The surface this antibody Fv covers is largely helical, with charged and amide side chains around an exposed tyrosine and a glutamate on an adjoining loop. It belongs to an Xre family prophage protein from Lactiplantibacillus plantarum. All structures and binding effects here are computed, and none has been tested by experiment.

Target sequence: MAKNTAMIIAENIRIQMAINNIHVTDMANNIGISRNTITNLKSGRMKMIQIRTLENVANYFEITVGELVTEHHLGVS

Starting design: VH: EVQLVESGGGLVQPGGSLRLSCAASGFTFDMYAMSWVRQAPGKGLEWVSVIYVGGNTYYADSVKGRFTISRHNSKNTLYLQMNSLRAEDTAVYYCARTRFTFFVWGQGTTVTVSS VL: DIVMTQSPSFLSASVGDRVTITCRASQGIAIKRLAWYQQKPGKAPKLLIYATSNLESGVPSRFSGSGSGTEFTLTISSLQPEDFATYYCQQADSGDSWTFGQGTKLEIK

The predicted pose of the binder on its target:
Amino acid sequence: MAKNTAMIIAENIRIQMAINNIHVTDMANNIGISRNTITNLKSGRMKMIQIRTLENVANYFEITVGELVTEHHLGVS
Amino acid sequence: EVQLVESGGGLVQPGGSLRLSCAASGFTFDMYAMSWVRQAPGKGLEWVSVIYVGGNTYYADSVKGRFTISRHNSKNTLYLQMNSLRAEDTAVYYCARTRFTFFVWGQGTTVTVSS
Amino acid sequence: DIVMTQSPSFLSASVGDRVTITCRASQGIAIKRLAWYQQKPGKAPKLLIYATSNLESGVPSRFSGSGSGTEFTLTISSLQPEDFATYYCQQADSGDSWTFGQGTKLEIK
Repeated sequence: MAKNTAMIIAENIRIQMAINNIHVTDMANNIGISRNTITNLKSGRMKMIQIRTLENVANYFEITVGELVTEHHLGVS
Repeated sequence: EVQLVESGGGLVQPGGSLRLSCAASGFTFDMYAMSWVRQAPGKGLEWVSVIYVGGNTYYADSVKGRFTISRHNSKNTLYLQMNSLRAEDTAVYYCARTRFTFFVWGQGTTVTVSS
Repeated sequence: DIVMTQSPSFLSASVGDRVTITCRASQGIAIKRLAWYQQKPGKAPKLLIYATSNLESGVPSRFSGSGSGTEFTLTISSLQPEDFATYYCQQADSGDSWTFGQGTKLEIK
């Protein structure tokens, strides 16, 4: 069953938060978006995401928007 | 190409004030946290302060209450307001684009606090 | 704050030598949070290694990093004349402080 884009973004955000030991409160404050928005992004509940929000999240994790929206496969970092 | 150019350094008396500026180019300034890092003559590196995109600021204990970091996103400029300066603040001050894992550095501006 | 202690503080070695610099943290740190910098006299620091072992683009393959927990190393497998510099380890704690080791000055010969 193919994952939708929101689920792919959510998984990538959770991975990046775990790798970098980042908590929701710090991420929210440092990017300038609400804790609720981050929680919804992490869970795949966001149906609409502003392009600017995606750019800010990707930049915060030091990855591209393309990487943020792409499903990871084994051996790809 | 990322460029960070610091200015505003100079000679100042103890107890005085000085404002450093850092002009940024080659990247989208308002998407990055920015820091100041300093190096006293013949000494190691010391992180001074960070300002995040969301506006949160953090300071090293040695400067807390005396220094204020700020930014003007439309001018691509980072600032450090330094008050109540001490001889111990004498250093090269580097502007840095801040990441969790590493810094991208400017070339530095020298602050000398001396009678 | 996490204290980073480097050893040795000063090192003299010959071209071609294998050199190892150690950085010890006062408490355990995540491997993503450790970096190494090279600084030549009169210049800003330059990133060599991020996330403990990842070589920055353009850095020669003779540089490598390793470690976990409280002990991390930078190794130069065959020292070159241009490697004369001071080397710093650095950790990032939760994004609200960064600390550096005191530095290791490496002299050739």

Binder residues are marked VH or VL and numbered sequentially along each chain, and unmarked residues belong to the target. Each step is compared with the working design, the best so far, which is initially the starting design.

Problem. What is the verdict on VH Tyr52→Leu + VH Val53→Asn + VL Arg33→Tyr: a help to binding, a hindrance, or neither?

Solution. A predicted hindrance, so the starting design stays. In that design, VH Tyr52 rests against target Asn30, VH Val53 makes a backbone hydrogen bond with the same residue, and VL Arg33 hydrogen-bonds to the backbone of Asn20. The variant cannot be placed reliably on the target. Losing the aromatic face or arginine's long reach may be responsible.

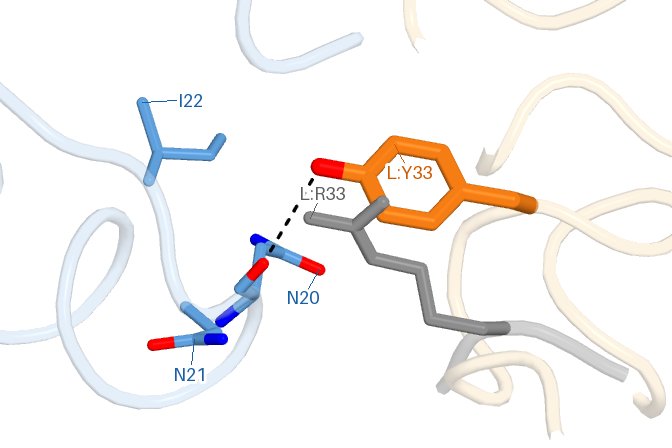
VL Arg33→Tyr near target Asn20, Asn21 and Ile22, with the old side chain gray, the new one orange and target residues blue. These views use one predicted model apiece and draw its polar contacts as dashes; some don't hold up in repeat predictions, and the text doesn't count them.

Problem. Determine whether VH Met31→Leu + VL Lys32→Thr + VL Asp96→Lys retains, exceeds or falls short of the working design's predicted binding.

Solution. It is predicted to exceed it, and all three mutations carry forward. In CDR-H1, VH Met31 lies against target Glu55 and Asn59, whereas leucine lies against Arg52, Glu55 and Asn56 and keeps the backbone hydrogen bond to Asn59. VL Thr32 hydrogen-bonds to Asn20, which the lysine only grazes. VL Asp96 has no stable contact, but lysine there forms a salt bridge with Asp26. Each change could contribute, and their shares cannot be separated.

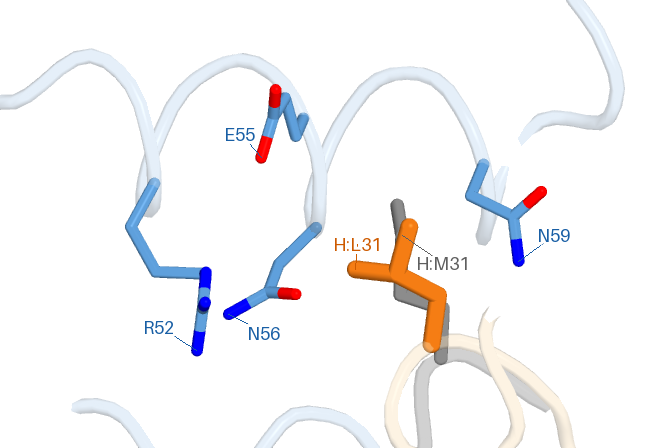
VH Met31→Leu beside target Arg52, Glu55, Asn56 and Asn59.

Problem. Should we expect VH Phe103→Arg + VL Thr32→Arg + VL Asp93→Glu to boost binding?

Solution. No, expect a decline, and the working design stands. VL Arg32 trades threonine's hydrogen bond to target Asn20 for packing against Ile19 and Asn20. VH Arg103 just brushes Glu62, where phenylalanine makes no lasting contact, and VL position 93 engages the target with neither acid. Elsewhere, VH Arg99 gains packing with Asn59 while VH Leu31 loses Asn56. These mixed changes point to no clear cause.

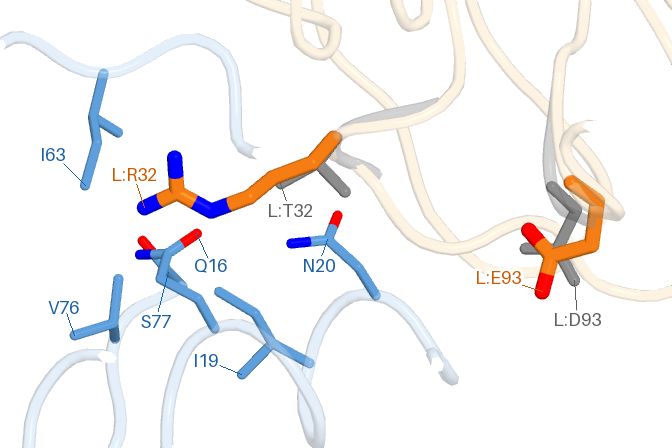
VL Thr32→Arg + VL Asp93→Glu, with target residues including Gln16, Ile19 and Asn20.

Problem. Would VH Asn56→Tyr + VH Tyr58→Asn + VL Arg33→Tyr be predicted to bind less well than the working design?

Solution. Yes, much weaker binding is predicted, and the variant is dropped. VH Asn56 and VH Tyr58 both hydrogen-bond to target Asn30 in the working design, the former also touching Asn29, while VL Arg33 holds Asn20. The variant has no dependable bound model. Swapping a short polar side chain with a long one probably misplaces the groups that meet Asn30, though the loss of the arginine may matter too.

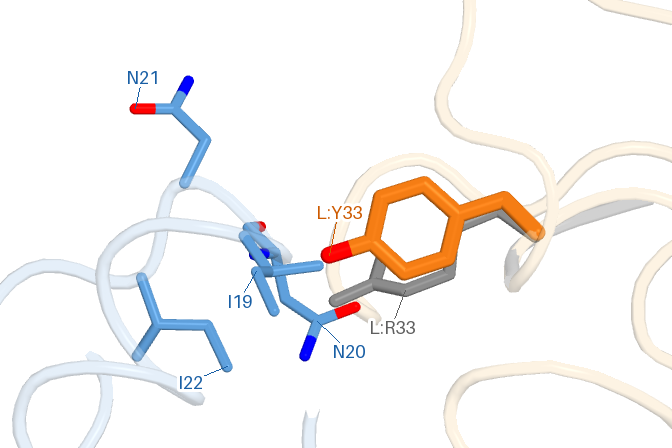
VL Arg33→Tyr, overlaid on the earlier design's pose, near target Ile19, Asn20, Asn21 and Ile22.

Problem. Is the VH Phe103→Arg + VL Asp93→Glu variant modelled to hold onto the target as well as the working design?

Solution. No, it is modelled to hold on less well and is set aside. Neither original residue makes a stable contact, whereas VH Arg103 forms a salt bridge with target Glu62 and VL Glu93 skims Asn21. However, VH Asn56 and VH Tyr58 lose their hydrogen bonds to Asn30, the former bonding to the Asn29 backbone instead, and VH Arg99 shifts from Asn59 to Tyr60. The new charge pair apparently fails to repay this rearrangement.

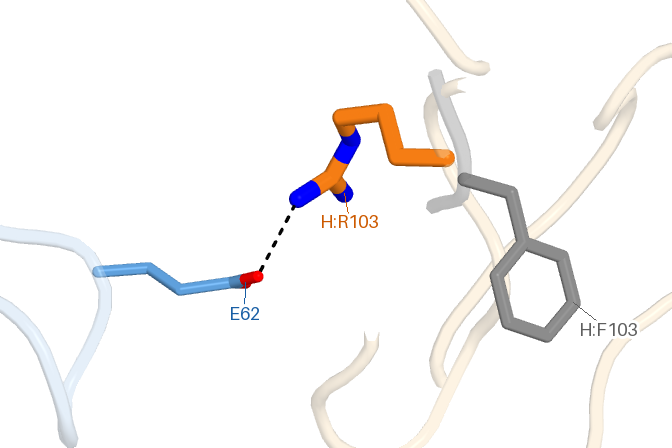
VH Phe103→Arg beside target Glu62.

Problem. Would VH Leu31→Thr + VH Tyr52→Val outcompete the working design for the target?

Solution. No, it is predicted to lose by a wide margin and goes no further. VH Leu31 covers target Arg52, Glu55 and Asn56, and VH Tyr52 spans Asn30 and Tyr60. With the smaller replacements, no convincing complex emerges. Both branch close to the backbone and have less reach, which plausibly leaves these patches unfilled.

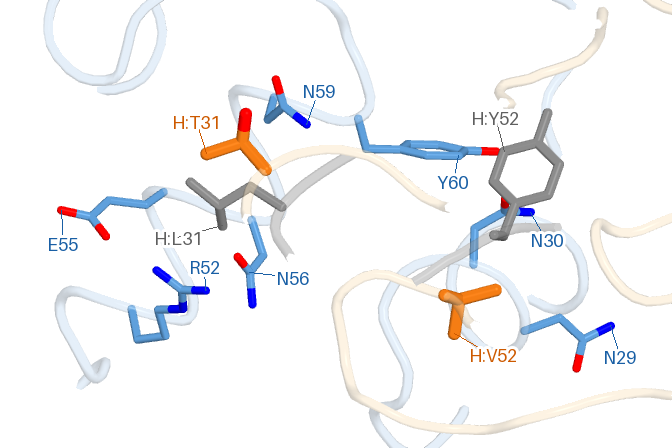
VH Leu31→Thr + VH Tyr52→Val, with target residues including Asn30, Arg52, Glu55, Asn56 and Tyr60.

Problem. Is VH Leu31→Met + VH Tyr32→Trp + VH Gly54→Ala a help, a hindrance, or neither?

Solution. A hindrance, by prediction, so nothing is kept. VH Met31 retains only target Glu55 from leucine's contacts, and VH Trp32 loses tyrosine's packing against Asn59. VH Ala54 merely grazes the stretch from Asn29 to Gly32, without glycine's backbone hydrogen bond to Asn30. Even a methyl group may crowd so close an approach. VH Phe100 gains Asn20 and VH Arg99 rearranges around Asn59, but this seems too little compensation.

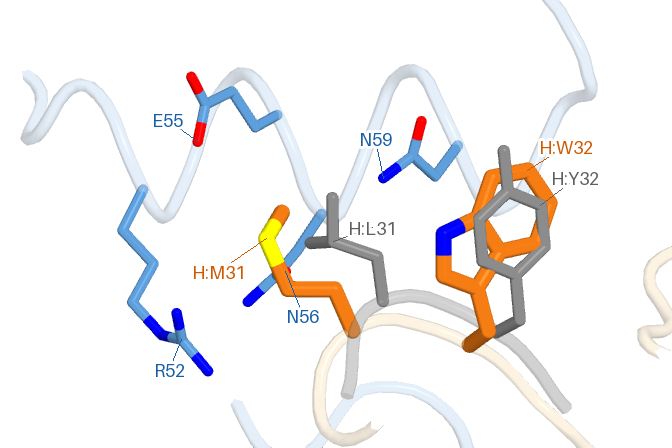
VH Leu31→Met + VH Tyr32→Trp near target Arg52, Glu55, Asn56 and Asn59.

Problem. Determine whether VH Phe100→Arg + VL Lys96→Thr matches, exceeds or falls short of the working design.

Solution. Its computed binding falls far short, and the working design stays. VH Phe100, in CDR-H3, lies against target Tyr60 and Glu62 and hydrogen-bonds to Glu62 through the backbone, while VL Lys96 pairs with Asp26. The variant's placement is uncertain. Arginine probably substitutes poorly for a ring beside Tyr60, and neutral threonine cannot form the salt bridge.

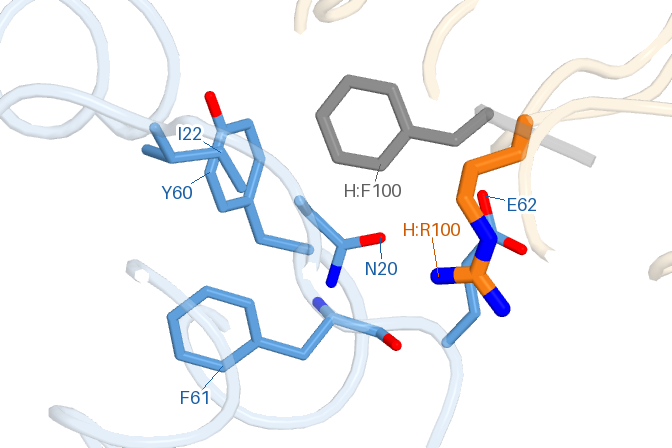
VH Phe100→Arg, overlaid on the earlier design's pose, near target Asn20, Ile22, Tyr60, Phe61 and Glu62.

Problem. Should we expect a boost from VH Leu31→Met + VL Thr32→Lys + VL Lys96→Gly?

Solution. No, expect a steep decline, so the variant is discarded. The mutations remove the leucine lying along the target helix, threonine's hydrogen bond to Asn20 and lysine's salt bridge to Asp26, and no trustworthy pose results. The starting design docks without any of these, and it differs from this variant only in having aspartate at VL position 96. Glycine may therefore add a cost of its own, perhaps by loosening CDR-L3.

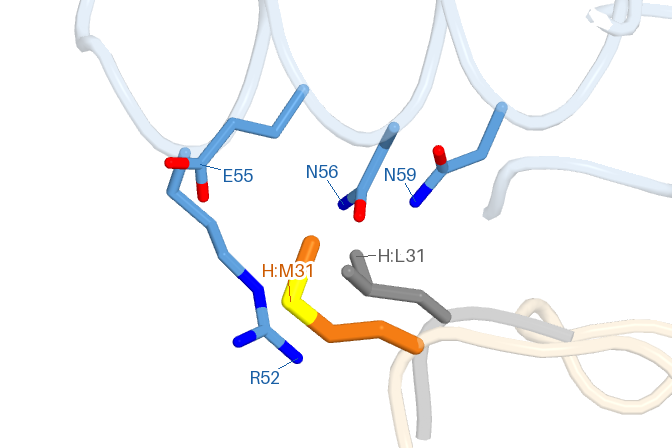
VH Leu31→Met beside target Arg52, Glu55, Asn56 and Asn59.

Problem. Would weaker binding be predicted for VH Asn56→Gln + VH Thr101→Ser?

Solution. No, much better binding is predicted, and both mutations enter the working design. VH Gln56 still rests against target Asn29 but lacks asparagine's hydrogen bond to Asn30. VH Ser101 keeps threonine's backbone and side-chain hydrogen bonds to Glu62 while giving up its packing there. The contacts do not explain the gain, although a longer amide or a less crowded hydroxyl might fit with less strain.

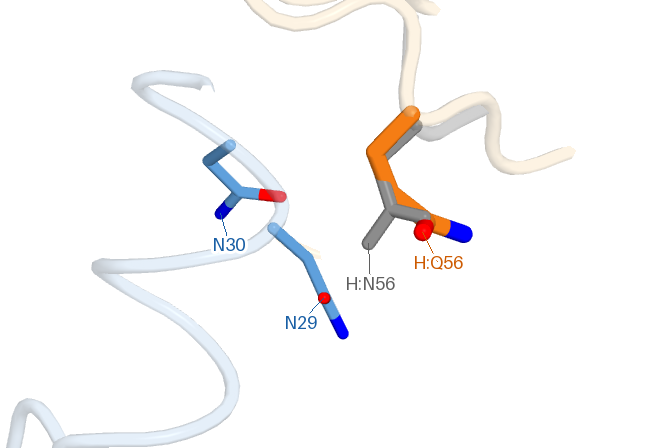
VH Asn56→Gln beside target Asn29 and Asn30.

Problem. Is VH Tyr52→Trp + VH Arg99→Phe + VH Ser101→Glu expected to hold onto the target as well as the working design?

Solution. No, its predicted hold is far weaker, and it is not adopted. In the working design, VH Tyr52 spans target Asn30 and Tyr60, VH Arg99 hydrogen-bonds to Asn59 and lies against Glu62, and VH Ser101 bonds to Glu62. The variant yields no credible docking. Removing a positive charge and adding a negative one beside Glu62 probably causes repulsion, and tryptophan may be too bulky.

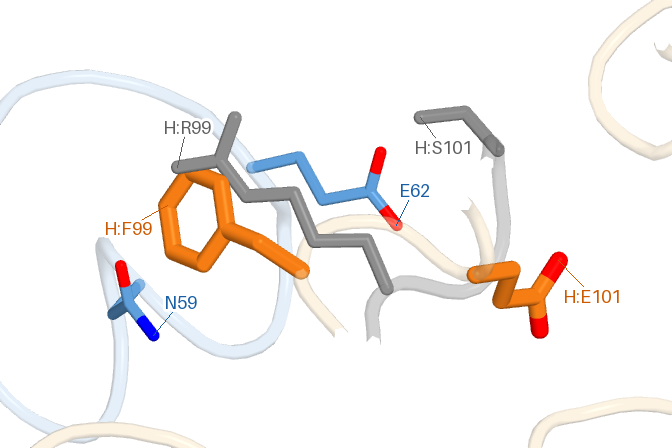
VH Arg99→Phe + VH Ser101→Glu, overlaid on the earlier design's pose, near target Asn59 and Glu62.

Problem. Would VH Tyr32→Phe + VH Tyr52→Asp + VH Arg99→Ile outcompete the working design?

Solution. No, the models have it losing heavily, so the working design remains. VH Tyr32 and VH Arg99 both engage target Asn59, and their replacements have no side-chain groups for hydrogen bonding. Aspartate also lacks the ring with which VH Tyr52 meets Asn30 and Tyr60. The variant finds no well-defined position, and any of these losses could be the reason.

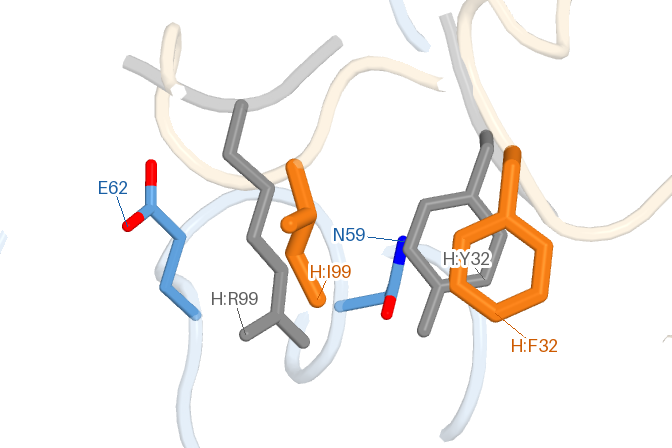
VH Arg99→Ile + VH Tyr32→Phe, overlaid on the earlier design's pose, near target Asn59 and Glu62.

Problem. What is the verdict on VH Asp30→Glu + VH Leu31→Tyr + VH Phe100→Tyr: help, hindrance, or neither?

Solution. A large predicted hindrance, and the mutations are left behind. VH Glu30 keeps the salt bridge to target Arg52 but loses the backbone hydrogen bond. VH Tyr31 adds hydrogen bonds to Arg52 and Glu55 while giving up Asn56 and the backbone bond to Asn59, and VH Tyr32 loses Asn59 too. VH Tyr100 keeps its backbone bond to Glu62 but trades packing against Tyr60 for contacts with Asn20, Phe61, Glu62 and the Tyr60 backbone. The larger side chains may unseat CDR-H1, outweighing the new bonds.

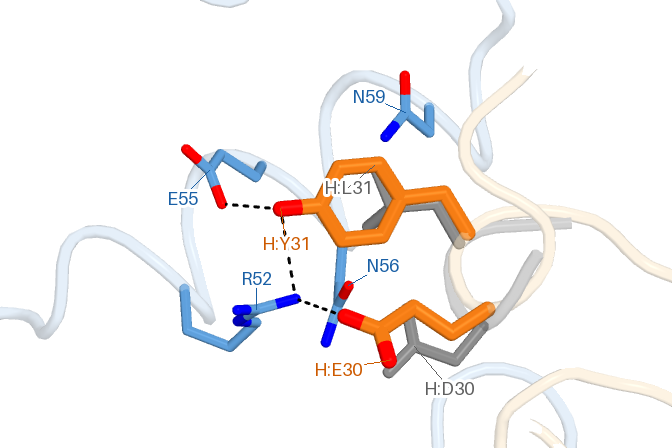
VH Leu31→Tyr + VH Asp30→Glu near target Arg52, Glu55, Asn56 and Asn59.

Problem. Determine how VH Tyr32→Gln + VH Gln56→Asn + VL Thr32→Tyr compares with the working design in predicted binding.

Solution. It is computed to fall far short and is not kept. VH Gln32 replaces packing against target Asn59 with a hydrogen bond, and VH Asn56 regains its bond to Asn30. VL Tyr32 leans on Ile19 in place of threonine's bond to Asn20. Elsewhere, VH Phe100 gains Asn20, but VH Leu31 loses Arg52, VH Val53 loses target Ile31 and VH Arg99 loses its bond to Asn59. The result fits a preference for glutamine at VH position 56 without proving it.

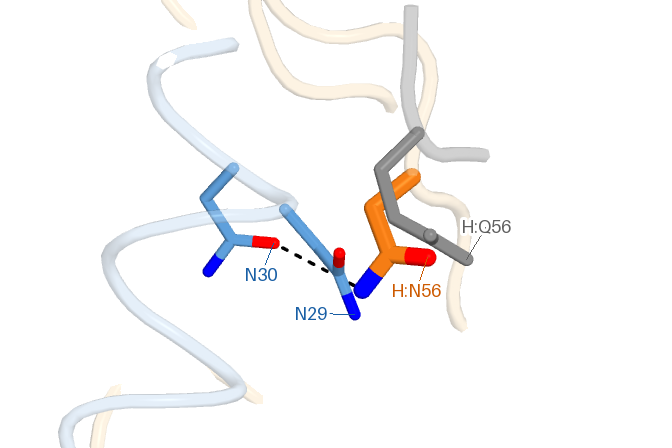
VH Gln56→Asn beside target Asn29 and Asn30.

Problem. Should we expect VH Leu31→Ile + VH Val53→Ser + VL Thr32→Arg to boost binding?

Solution. Yes, a boost is predicted, and this becomes the working design. VH Ile31 exchanges leucine's packing against target Arg52 for Asn59, keeping Glu55, Asn56 and the backbone bond. VH Ser53 gives up valine's contact with target Ile31 and hydrogen-bonds to Asn56, an amide well suited to a small hydroxyl. VL Arg32 rests against Ile19 instead of bonding to Asn20. That arginine also appears in an earlier losing step, so its own contribution is unclear.

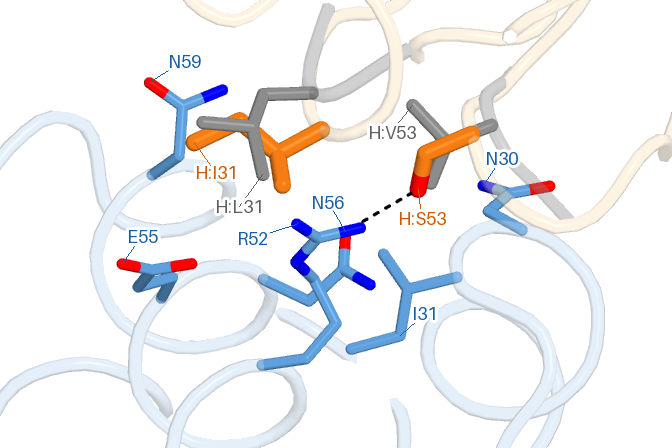
VH Leu31→Ile + VH Val53→Ser, with target residues including Ile31, Glu55, Asn56 and Asn59.

Problem. Would VH Tyr52→Leu + VH Ser53→Lys + VH Gly55→Ala be expected to bind less well than the working design?

Solution. Yes, far weaker binding is expected, and the working design is retained. The mutations remove the ring against target Asn30 and Tyr60, replace the hydroxyl bonded to Asn56 with a long charged chain, and enlarge a glycine that lightly touches Asn30. No reliable complex is obtained, plausibly because CDR-H2 no longer fits this surface.

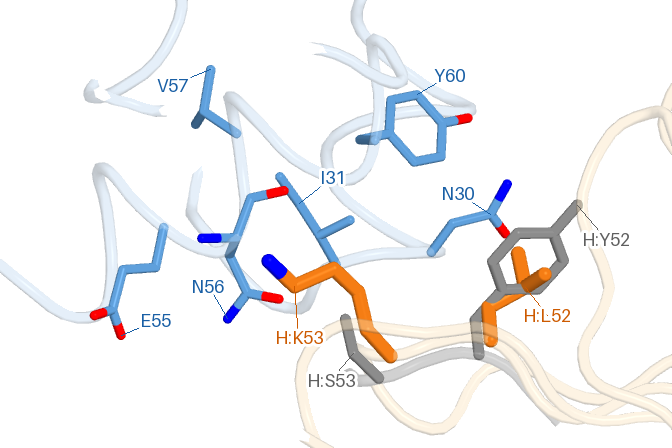
VH Ser53→Lys + VH Tyr52→Leu, overlaid on the earlier design's pose, with target residues including Asn30, Ile31, Asn56 and Tyr60.

The best design overall carries VH Met31→Ile + VH Val53→Ser + VH Asn56→Gln + VH Thr101→Ser + VL Lys32→Arg + VL Asp96→Lys. It has a confidently modelled interface and is predicted to bind far better than the starting design.

Final design: VH: EVQLVESGGGLVQPGGSLRLSCAASGFTFDIYAMSWVRQAPGKGLEWVSVIYSGGQTYYADSVKGRFTISRHNSKNTLYLQMNSLRAEDTAVYYCARTRFSFFVWGQGTTVTVSS VL: DIVMTQSPSFLSASVGDRVTITCRASQGIAIRRLAWYQQKPGKAPKLLIYATSNLESGVPSRFSGSGSGTEFTLTISSLQPEDFATYYCQQADSGKSWTFGQGTKLEIK

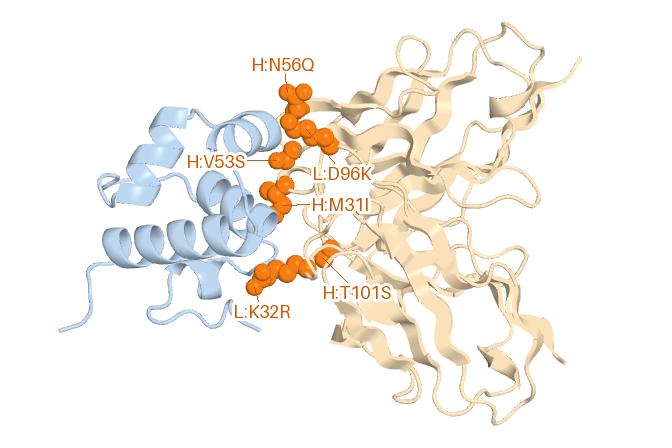
The whole final complex, with the target pale blue, the binder pale orange and side chains that differ from the start as orange spheres.

Every step changes several residues, so the preferences at single positions are inferences. Along the target helix from Arg52 to Tyr60, the predictions favor acidic VH Asp30 opposite Arg52, a branched hydrophobic isoleucine or leucine at VH position 31, VH Tyr32 against Asn59 and small, polar VH Ser53 at Asn56. Around Asn29 and Asn30, they favor aromatic VH Tyr52, compact VH Gly54, the amide of VH Gln56 and the hydroxyl of VH Tyr58. Near Tyr60 and Glu62, they favor positive VH Arg99, aromatic VH Phe100 and the small hydroxyl of VH Ser101. Basic VL Arg33 and VL Lys96 suit the Asn20 backbone and Asp26, respectively.

The predictions disfavor every tested combination that replaces VH Tyr52, VH Arg99, VH Phe100 or VL Arg33, along with those that add bulky rings to CDR-H1 or an acid beside Glu62. They favor modest changes in side-chain shape and a well-placed opposite charge, and they give little reward for new bonds that come at the expense of existing contacts.